# Fitting a nanobody to the β-sheet of ribosomal protein bS6

How does a binder cover a surface where oily and charged side chains lie side by side? That is the problem posed by the small ribosomal subunit protein bS6 from Actinomycetota. Its strands display leucines, methionines and aromatic rings among glutamate and arginines, so burying the nonpolar groups risks stripping water from the charged ones.

The target sequence: MMIGYEILLMLDPELPDDRQEEIVARVREGIEGSGGSWGAHDVWGRRRLAYEIDHKAEGVYHLLTFDAEPEALAEVSRVLKITDGVMRHLAVKRTEATGPARPLETRVEHRQDSEDQATPVG

The starting nanobody: QVQLQESGGGLVQAGGSLRLSCAASGSRFSYLDPGWYRQAPGKEREFVAAIAFDGGTDYADSVKGRFTISRDNAKNTVYLQMNSLKPEDTAVYYCAVEDLSRGDKEYWGQGTQVTVSS

In silico complex, binder last:
């Protein structure tokens, strides 16, 4: 059954834009190929953190929104864990099950996205 | 904008334990990268521990093995469990977050005093 998810990706800031787009496209292909619905790709951009975690203080962040079966999400997560250039990711369940995904690809940043509570993939 | 409220500080004997909490509001907690910092009198503020949005952690060398950072996304709260406390751990402890969804904006709590007596 389809569940609304988001994936927050932290990518190596030295990756060329084309490689970043390839990583996101592969996620989209995995979701759609499993019968899921792609929602949006929001680029939050480059961040420099005040501290290092695993010797990494900088990354480029992408938010991916889609509906999928839990098994499709698990496979996408597995692939992301072994994909060069993916430093971290988190899959979060949206609080409301969605029917058809809304198109959300209008801009890079700024949304009132606090209106939904994320739930951990469990 | 993010609002942070620390709690759990106090006076404790050396060798004792305290658990600090930091409740966050005003943003989706899952997309925050929270950390703990401390400042003793006459010293610069120093990093203590951090936990990333994916659960990865890092610690200052001086607290490794004694302190544990954790997060509970359902409660919008980050914790610092402090065990085997030493007088040199005496400081004001601050919770701070990076809000990944709003650029590189940092937010800081008011701080909570931890005093370790010998």
């Amino acid at each position: 059954m389809m569940i609304g998810y988001e994936i927050l990706l932290m990518l190596d800031p030295e990756l060329p834009d084309d490689r970043q787009e390839e990583i996101v496209a592969r996620v989209r292909e995995g979701i759609e190929g499993s019968g899921g619905s792609w929602g949006a790709h929001d680029v939050w951009g480059r961040r420099r953190l005040a501290y290092e975690i695993d010797h990494k203080a900088e990354g480029v962040y992408h938010l991916l929104t889609f509906d999928a079966e839990p098994e499709a999400l698990a496979e996408v997560s597995r692939v992301l864990k072994i994909t060069d250039g993916v430093m971290r990711h988190l899959a979060v369940k949206r609080t409301e099950a969605t029917g058809p995904a809304r198109p959300l690809e209008t801009r890079v940043e700024h949304r009132q996205d606090s209106e939904d509570q994320a739930t951990p993939v469990g | 904008q993010v609002q942070l409220q620390e709690s759990g500080g106090g006076l404790v004997q050396a060798g004792g334990s305290l658990r600090l909490s930091c409740a966050a509001s005003g943003s989706r907690f899952s997309y925050l990268d929270p950390g703990w910092y401390r400042q003793a009198p006459g010293k610069e503020r120093e990093f203590v521990a951090a936990i990333a949005f994916d659960g990865g952690t890092d610690y200052a060398d001086s607290v490794k093995g004694r302190f544990t950072i954790s997060r509970d996304n359902a409660k919008n709260t980050v914790y610092l469990q402090m065990n085997s406390l030493k007088p040199e751990d005496t400081a004001v402890y601050y919770c701070a977050v990076e809000d990944l969804s709003r650029g590189d904006k940092e937010y800081w709590g008011q701080g909570t005093q931890v005093t370790v007596s010998s």

Every structure and binding outcome here comes from computation, not measurement. Residues are numbered sequentially along each chain, not by an antibody scheme. Each candidate is made from the best design so far, called the reference, and compared with it. We begin with the starting nanobody in that role.

## The charged contacts and their neighbours

Before we order the binder changes Asp54Asn and Arg102Lys, tell me: do they hurt binding? Yes, predicted binding suffers. Asp54, in CDR2, forms a salt bridge with the target's Arg88, while asparagine keeps the packing but offers only an uncharged hydrogen-bonding partner. Position 102, in CDR3, just grazes the target's Arg47 with either side chain. The lost charge pair is the likelier cause, though the two changes are not separated.

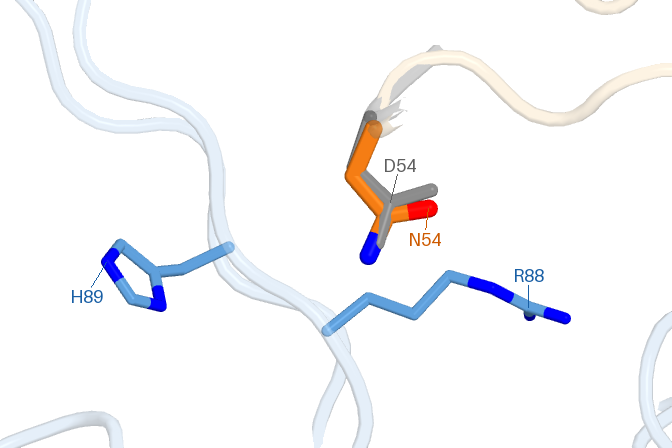
Asp54Asn, with the old side chain in gray, the new one in orange, and target Arg88 and His89 in blue. These views use one predicted model apiece and draw its polar contacts as dashes; the text follows the consensus of the predictions, so the two can differ.

Does Tyr31Lys improve binding, or is it a liability? It is predicted to be a severe liability. This CDR1 tyrosine hydrogen-bonds to the target's Glu6 and lies against its Leu8, Trp44 and Leu63. Lysine might seem a natural partner for the glutamate, yet the candidate cannot be placed reliably on the target. A flexible, charged chain probably cannot cover that nonpolar patch as a ring does.

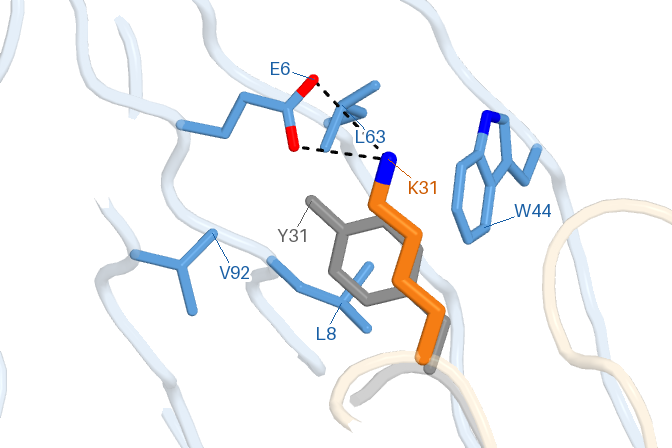
Tyr31Lys beside target Glu6, Leu8, Trp44, Leu63 and Val92.

True or false: Arg28Met with Asp104Thr would boost affinity. False; predicted affinity falls sharply, and no convincing binding mode emerges. Arg28 in CDR1 makes a salt bridge with target Glu6, which methionine cannot do. Asp104 in CDR3 has no lasting contact with the target, so suspicion falls mainly on the loss of arginine.

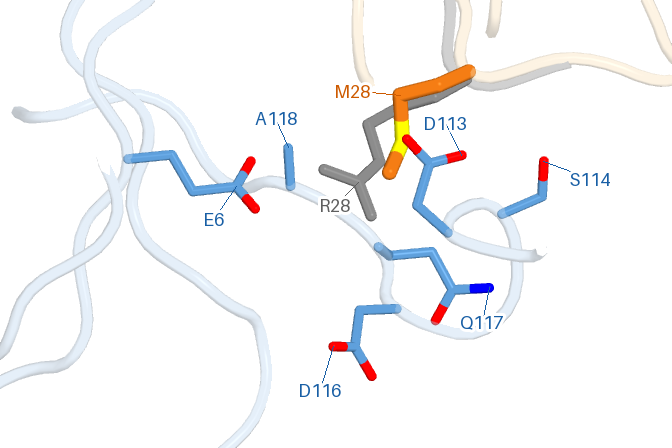
Arg28Met, with target Glu6, Asp113 and Asp116 among the residues drawn.

## Around the target's Trp44, Tyr51 and Arg88

If Ser101Tyr were adopted, would it be worth keeping? No, modelled binding declines. The CDR3 serine rests against target Trp44. Tyrosine does so too and adds a backbone hydrogen bond with target Arg47, but the binder moves on the target. Accommodating the larger ring may cost more across the interface than the new bond returns.

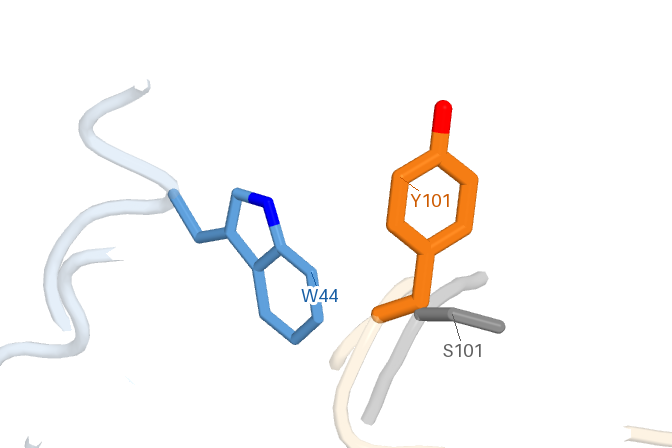
Ser101Tyr next to target Trp44.

Rate Asp33Val: helps, hurts, or neutral? About neutral in the prediction, so the reference stays. In CDR1, a backbone hydrogen bond with target Tyr51 gives way to valine packing against target Leu49. Elsewhere, binder Ala52 meets target Ile53, and binder Asp58 hydrogen-bonds to the backbone of target Asp54. The gains and the loss appear to cancel.

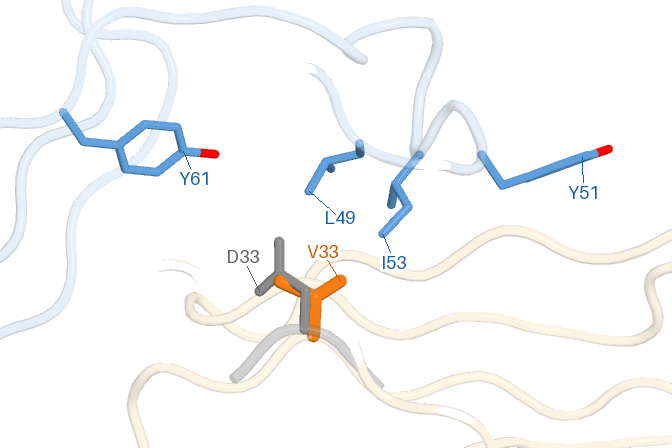
Asp33Val among target Leu49, Tyr51, Ile53 and Tyr61.

Do Pro34Leu and Phe53Leu together improve complementarity? No, computed binding is much worse, with no dependable arrangement of the complex. Pro34 in CDR1 only brushes target Tyr51, whereas Phe53 in CDR2 nestles among the target's Leu8, Met10, Tyr61, Arg88, His89 and Leu90. Leucine may underfill that site, and removing proline may loosen CDR1; this pair alone cannot distinguish the two effects.

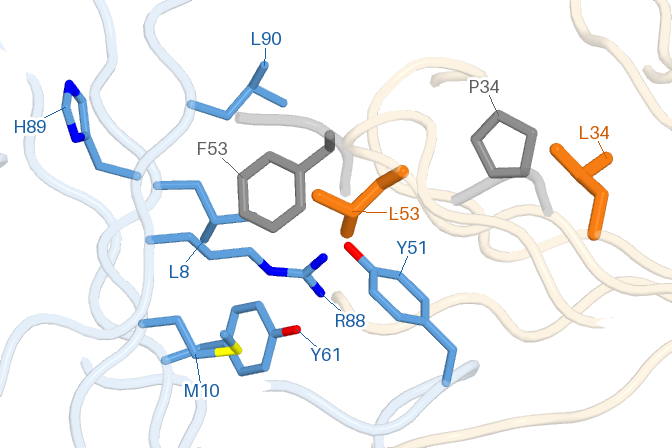
Phe53Leu and Pro34Leu, with target residues including Leu8, Met10, Tyr51 and Tyr61.

Before Ala52Gly and Gly103Asn go on the order sheet, do they hurt? Yes, binding is expected to suffer. Ala52 in CDR2 leans on target Arg88, while glycine hardly reaches it or target Ile53. In CDR3, Asn103 turns a glancing contact with target Arg47 into packing. However, the binder's Asp54 now sits near the target's own Asp54, and that repulsion, together with the lost methyl group, may outweigh the gain.

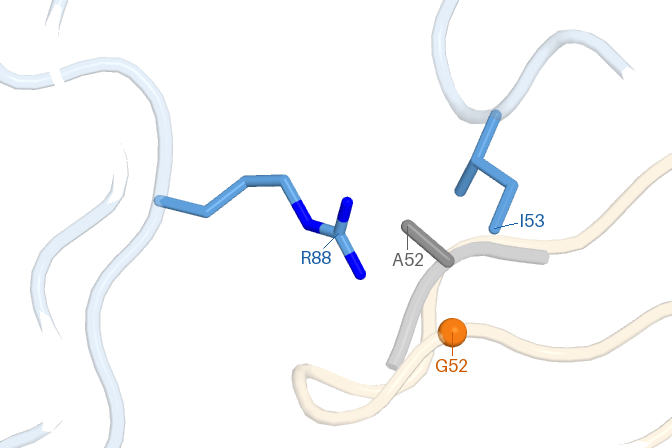
Ala52Gly near target Ile53 and Arg88.

## CDR1 and CDR2 across the site

Is Tyr31Lys with Ser101Asn an improvement or a liability? A large predicted liability, leaving the binder without a trustworthy placement. Both original residues touch target Trp44, and the tyrosine also reaches target Glu6, Leu8 and Leu63. Tyr31Lys is very damaging alone, so all we learn about asparagine at 101 is that it offers no rescue.

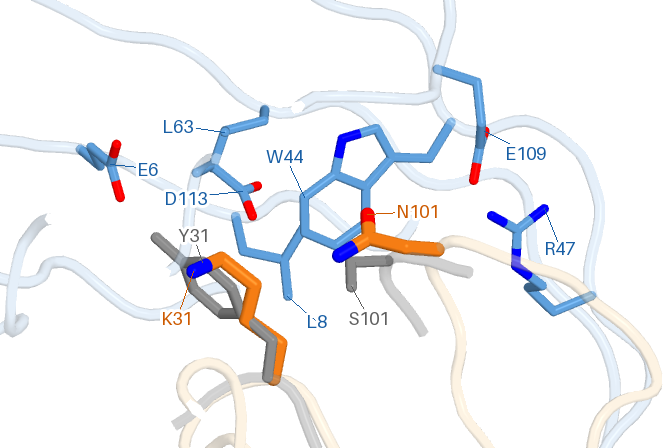
Tyr31Lys and Ser101Asn, with target residues including Glu6, Trp44 and Arg47.

True or false: Asp33Tyr with Asp54Asn would raise affinity. False; modelled affinity goes down. Position 33 trades its backbone hydrogen bond with target Tyr51 for packing against target Leu49, the binder shifts, and its framework Tyr37 meets that Tyr51. Meanwhile, Asn54 again reduces the salt bridge with target Arg88 to a hydrogen bond. Both candidates carrying Asp54Asn lose ground, which suggests that the charge matters without proving it.

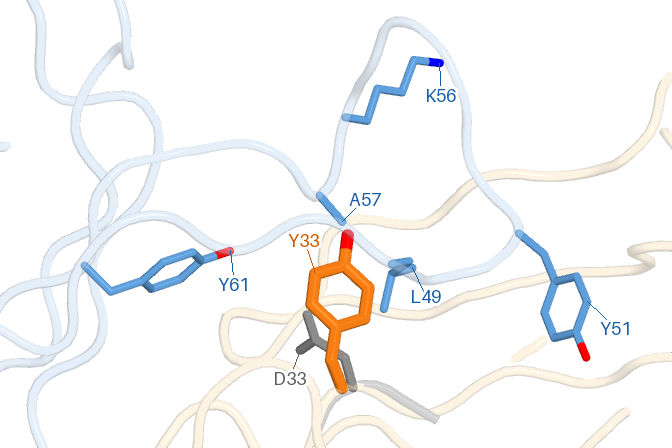
Asp33Tyr beside target Leu49, Tyr51, Lys56, Ala57 and Tyr61.

Would Phe53Ile be worth keeping? No, predicted binding drops steeply, and the binder's position becomes uncertain. Isoleucine is thoroughly hydrophobic, but it is shorter and branches close to the backbone. It probably cannot span the target surface from Leu8 and Met10 to Arg88 and Leu90 as the flat ring does.

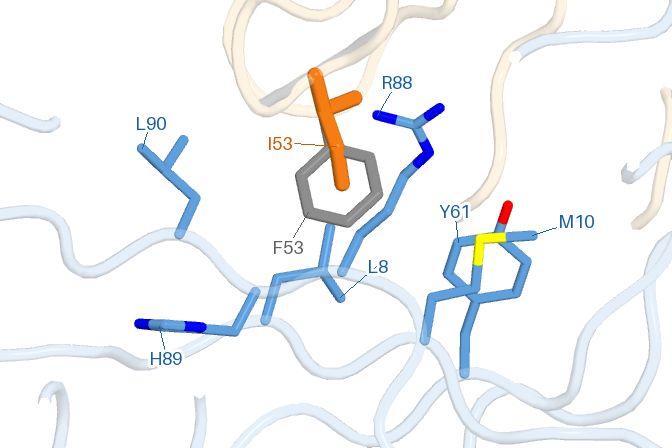
Phe53Ile amid target Leu8, Met10, Tyr61, Arg88, His89 and Leu90.

Now rate Phe53Leu by itself: helps, hurts, or neutral? It hurts badly in the prediction, again yielding no reliable complex. Moving the branch outward does not make up for the ring, and this change is damaging even with binder Pro34 intact. The hollow around target Met10 and Tyr61 seems to need size and shape as well as hydrophobicity.

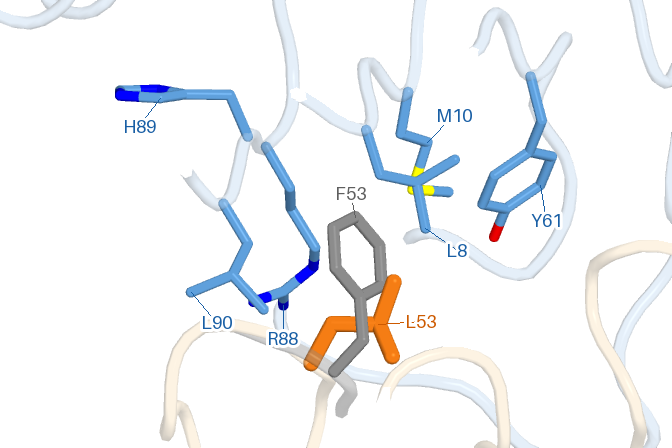
Phe53Leu amid target Leu8, Met10, Tyr61, Arg88, His89 and Leu90.

Does Ser27Tyr improve the fit to the target? No, computed binding worsens. Neither side chain at this CDR1 position makes a persistent contact with the target, although the binder settles differently after the change. The contacts do not explain this result.

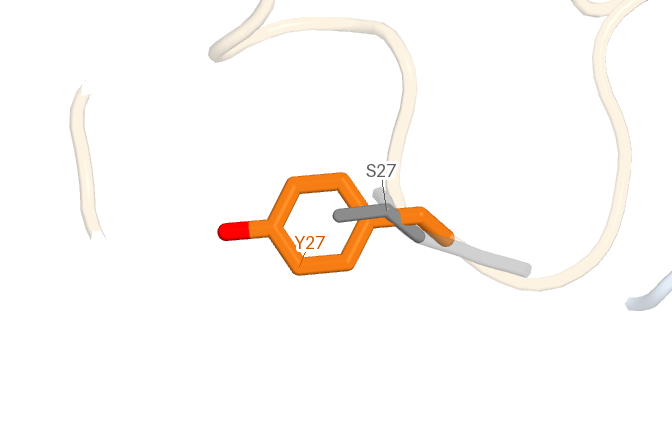
Ser27Tyr, with no target residue near enough to be drawn.

Suppose we order Arg28Trp: does binding suffer? Yes, greatly, by prediction, and no well-defined complex results. Tryptophan brings a broad surface but no positive charge to pair with target Glu6. This time position 28 changes alone, and the result, like that with methionine, points to the salt bridge as an anchor.

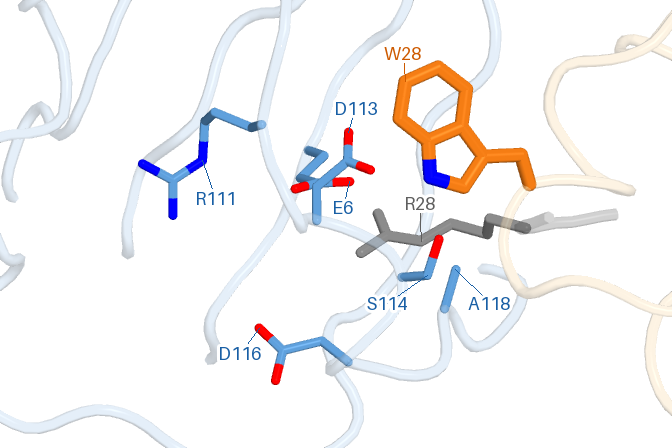
Arg28Trp, with target Glu6, Arg111 and Asp113 among the residues drawn.

## The Arg47 edge and the face of the sheet

Do Glu98Gln and Leu100Gln improve binding, or are they a liability? They improve predicted binding, and this candidate becomes the reference. Both positions lie in CDR3. Glu98 touches target Leu49 and hydrogen-bonds to the backbone of target Ala50. Gln98 keeps both contacts, adds packing against that alanine, and bonds to the backbone of target Arg48. Gln100 retains leucine's contacts with target Trp44 and Tyr61 and its backbone hydrogen bond with target Arg47, and now also lies against that arginine.

Glutamine can both donate and accept hydrogen bonds, which plausibly suits a stretch of accessible backbone. From this pair alone, we cannot divide the credit.

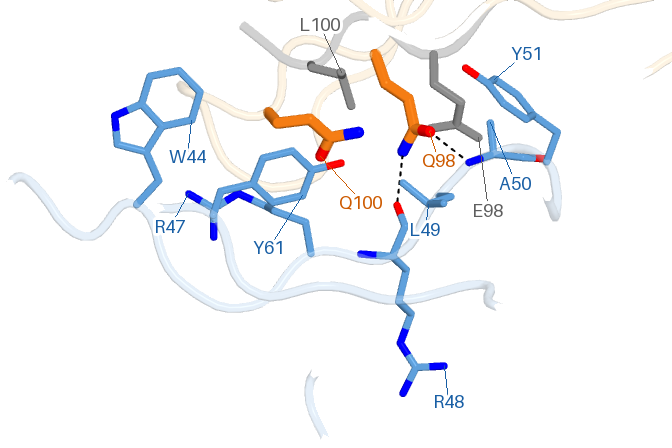
Leu100Gln and Glu98Gln along target Trp44, Arg47, Arg48, Leu49, Ala50, Tyr51 and Tyr61.

True or false: adding Tyr31Arg and Phe53Met to the new reference would boost affinity. False; expected affinity plunges, and the binder has no credible placement. Both rings are removed at once: Tyr31, which in this reference also touches target Val92, and Phe53, which shares target Leu8 with it. Flexible chains seem poor substitutes on this sheet, in keeping with earlier candidates, although neither change is tested alone.

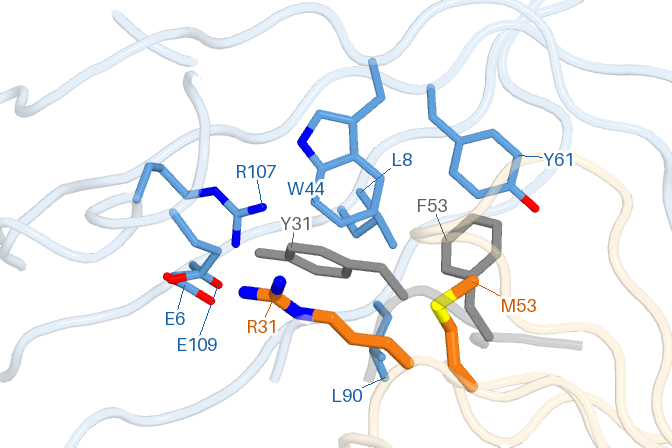
Phe53Met and Tyr31Arg, with target residues including Glu6, Leu8, Trp44, Tyr61 and Leu90.

If Gln100Leu were adopted, restoring the original residue, would it be worth keeping? No, modelled binding declines, so Gln100 stays. Leucine still meets target Trp44 and Tyr61 and keeps the backbone hydrogen bond, but it loses the packing against target Arg47. Binder Gln98 also stops packing against target Ala50. Gln100 therefore contributes in its own right when Gln98 is present, perhaps because a polar tip sits more comfortably beside arginine.

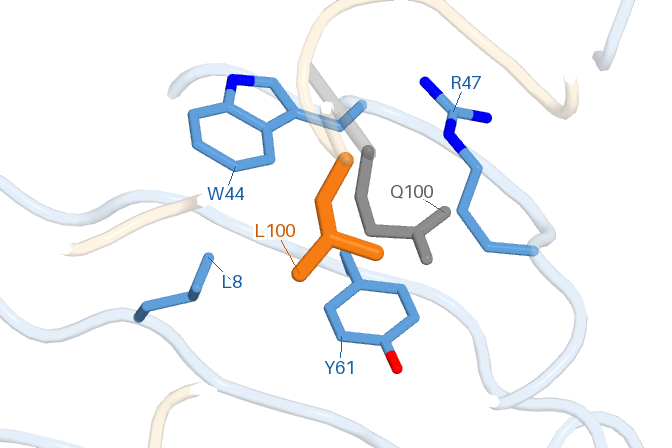
Gln100Leu near target Leu8, Trp44, Arg47 and Tyr61.

Rate Tyr31Phe: helps, hurts, or neutral? It helps predicted binding, and the change is carried forward. Removing the hydroxyl costs the hydrogen bond to target Glu6, but the ring now packs against that residue, keeps target Leu8, Trp44, Leu63 and Val92, and reaches target Leu90. Binder Pro34 gains a backbone hydrogen bond with target Tyr51, and binder Asp58 regains contact with target Ile53. Set beside the lysine and arginine candidates, this suggests that the ring is what matters here, and that it seats better without the hydroxyl.

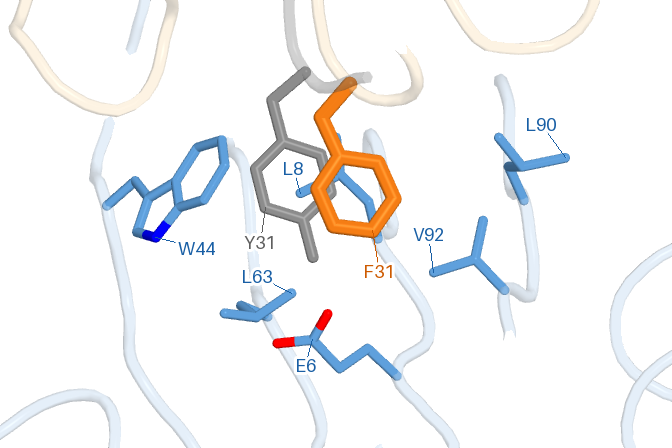
Tyr31Phe among target Glu6, Leu8, Trp44, Leu63, Leu90 and Val92.

## The interface as a whole

The best design carries Tyr31Phe, Glu98Gln and Leu100Gln. It is predicted to bind far better than the starting nanobody, and its interface is modelled with confidence.

Its sequence: QVQLQESGGGLVQAGGSLRLSCAASGSRFSFLDPGWYRQAPGKEREFVAAIAFDGGTDYADSVKGRFTISRDNAKNTVYLQMNSLKPEDTAVYYCAVQDQSRGDKEYWGQGTQVTVSS

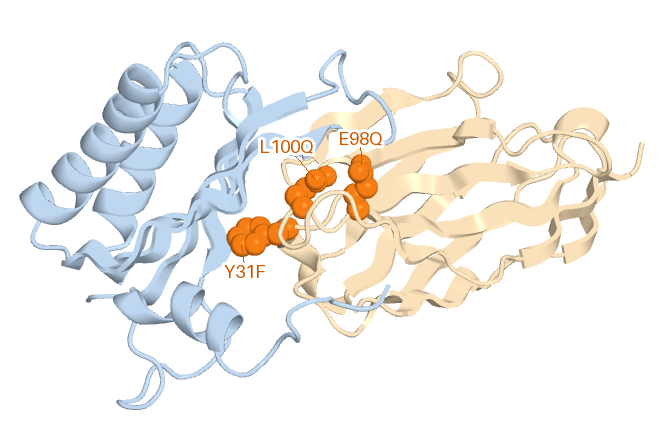
The final complex, with the target in pale blue, the binder in pale orange, and side chains that differ from the start as orange spheres.

So what does this target want from a binder? The predictions favor aromatic rings at binder positions 31 and 53, covering the nonpolar sheet around target Leu8 and Leu90, with phenylalanine the best tried at each. Beside the rings they favor complementary charges: Arg28 for target Glu6 and, less certainly, Asp54 for target Arg88. Along target residues Arg47 to Ala50 they favor glutamine at binder position 100, accompanied by Gln98, whose separate contribution remains unsettled. Position 33 tolerates valine without gain.

The predictions argue most strongly against exchanging the ring at 31 for a positive chain, the ring at 53 for an aliphatic one, or Arg28 for a hydrophobic residue. They also discourage tyrosine in place of the small serines at 27 and 101, where the added bulk comes with a shifted binder and weaker modelled binding.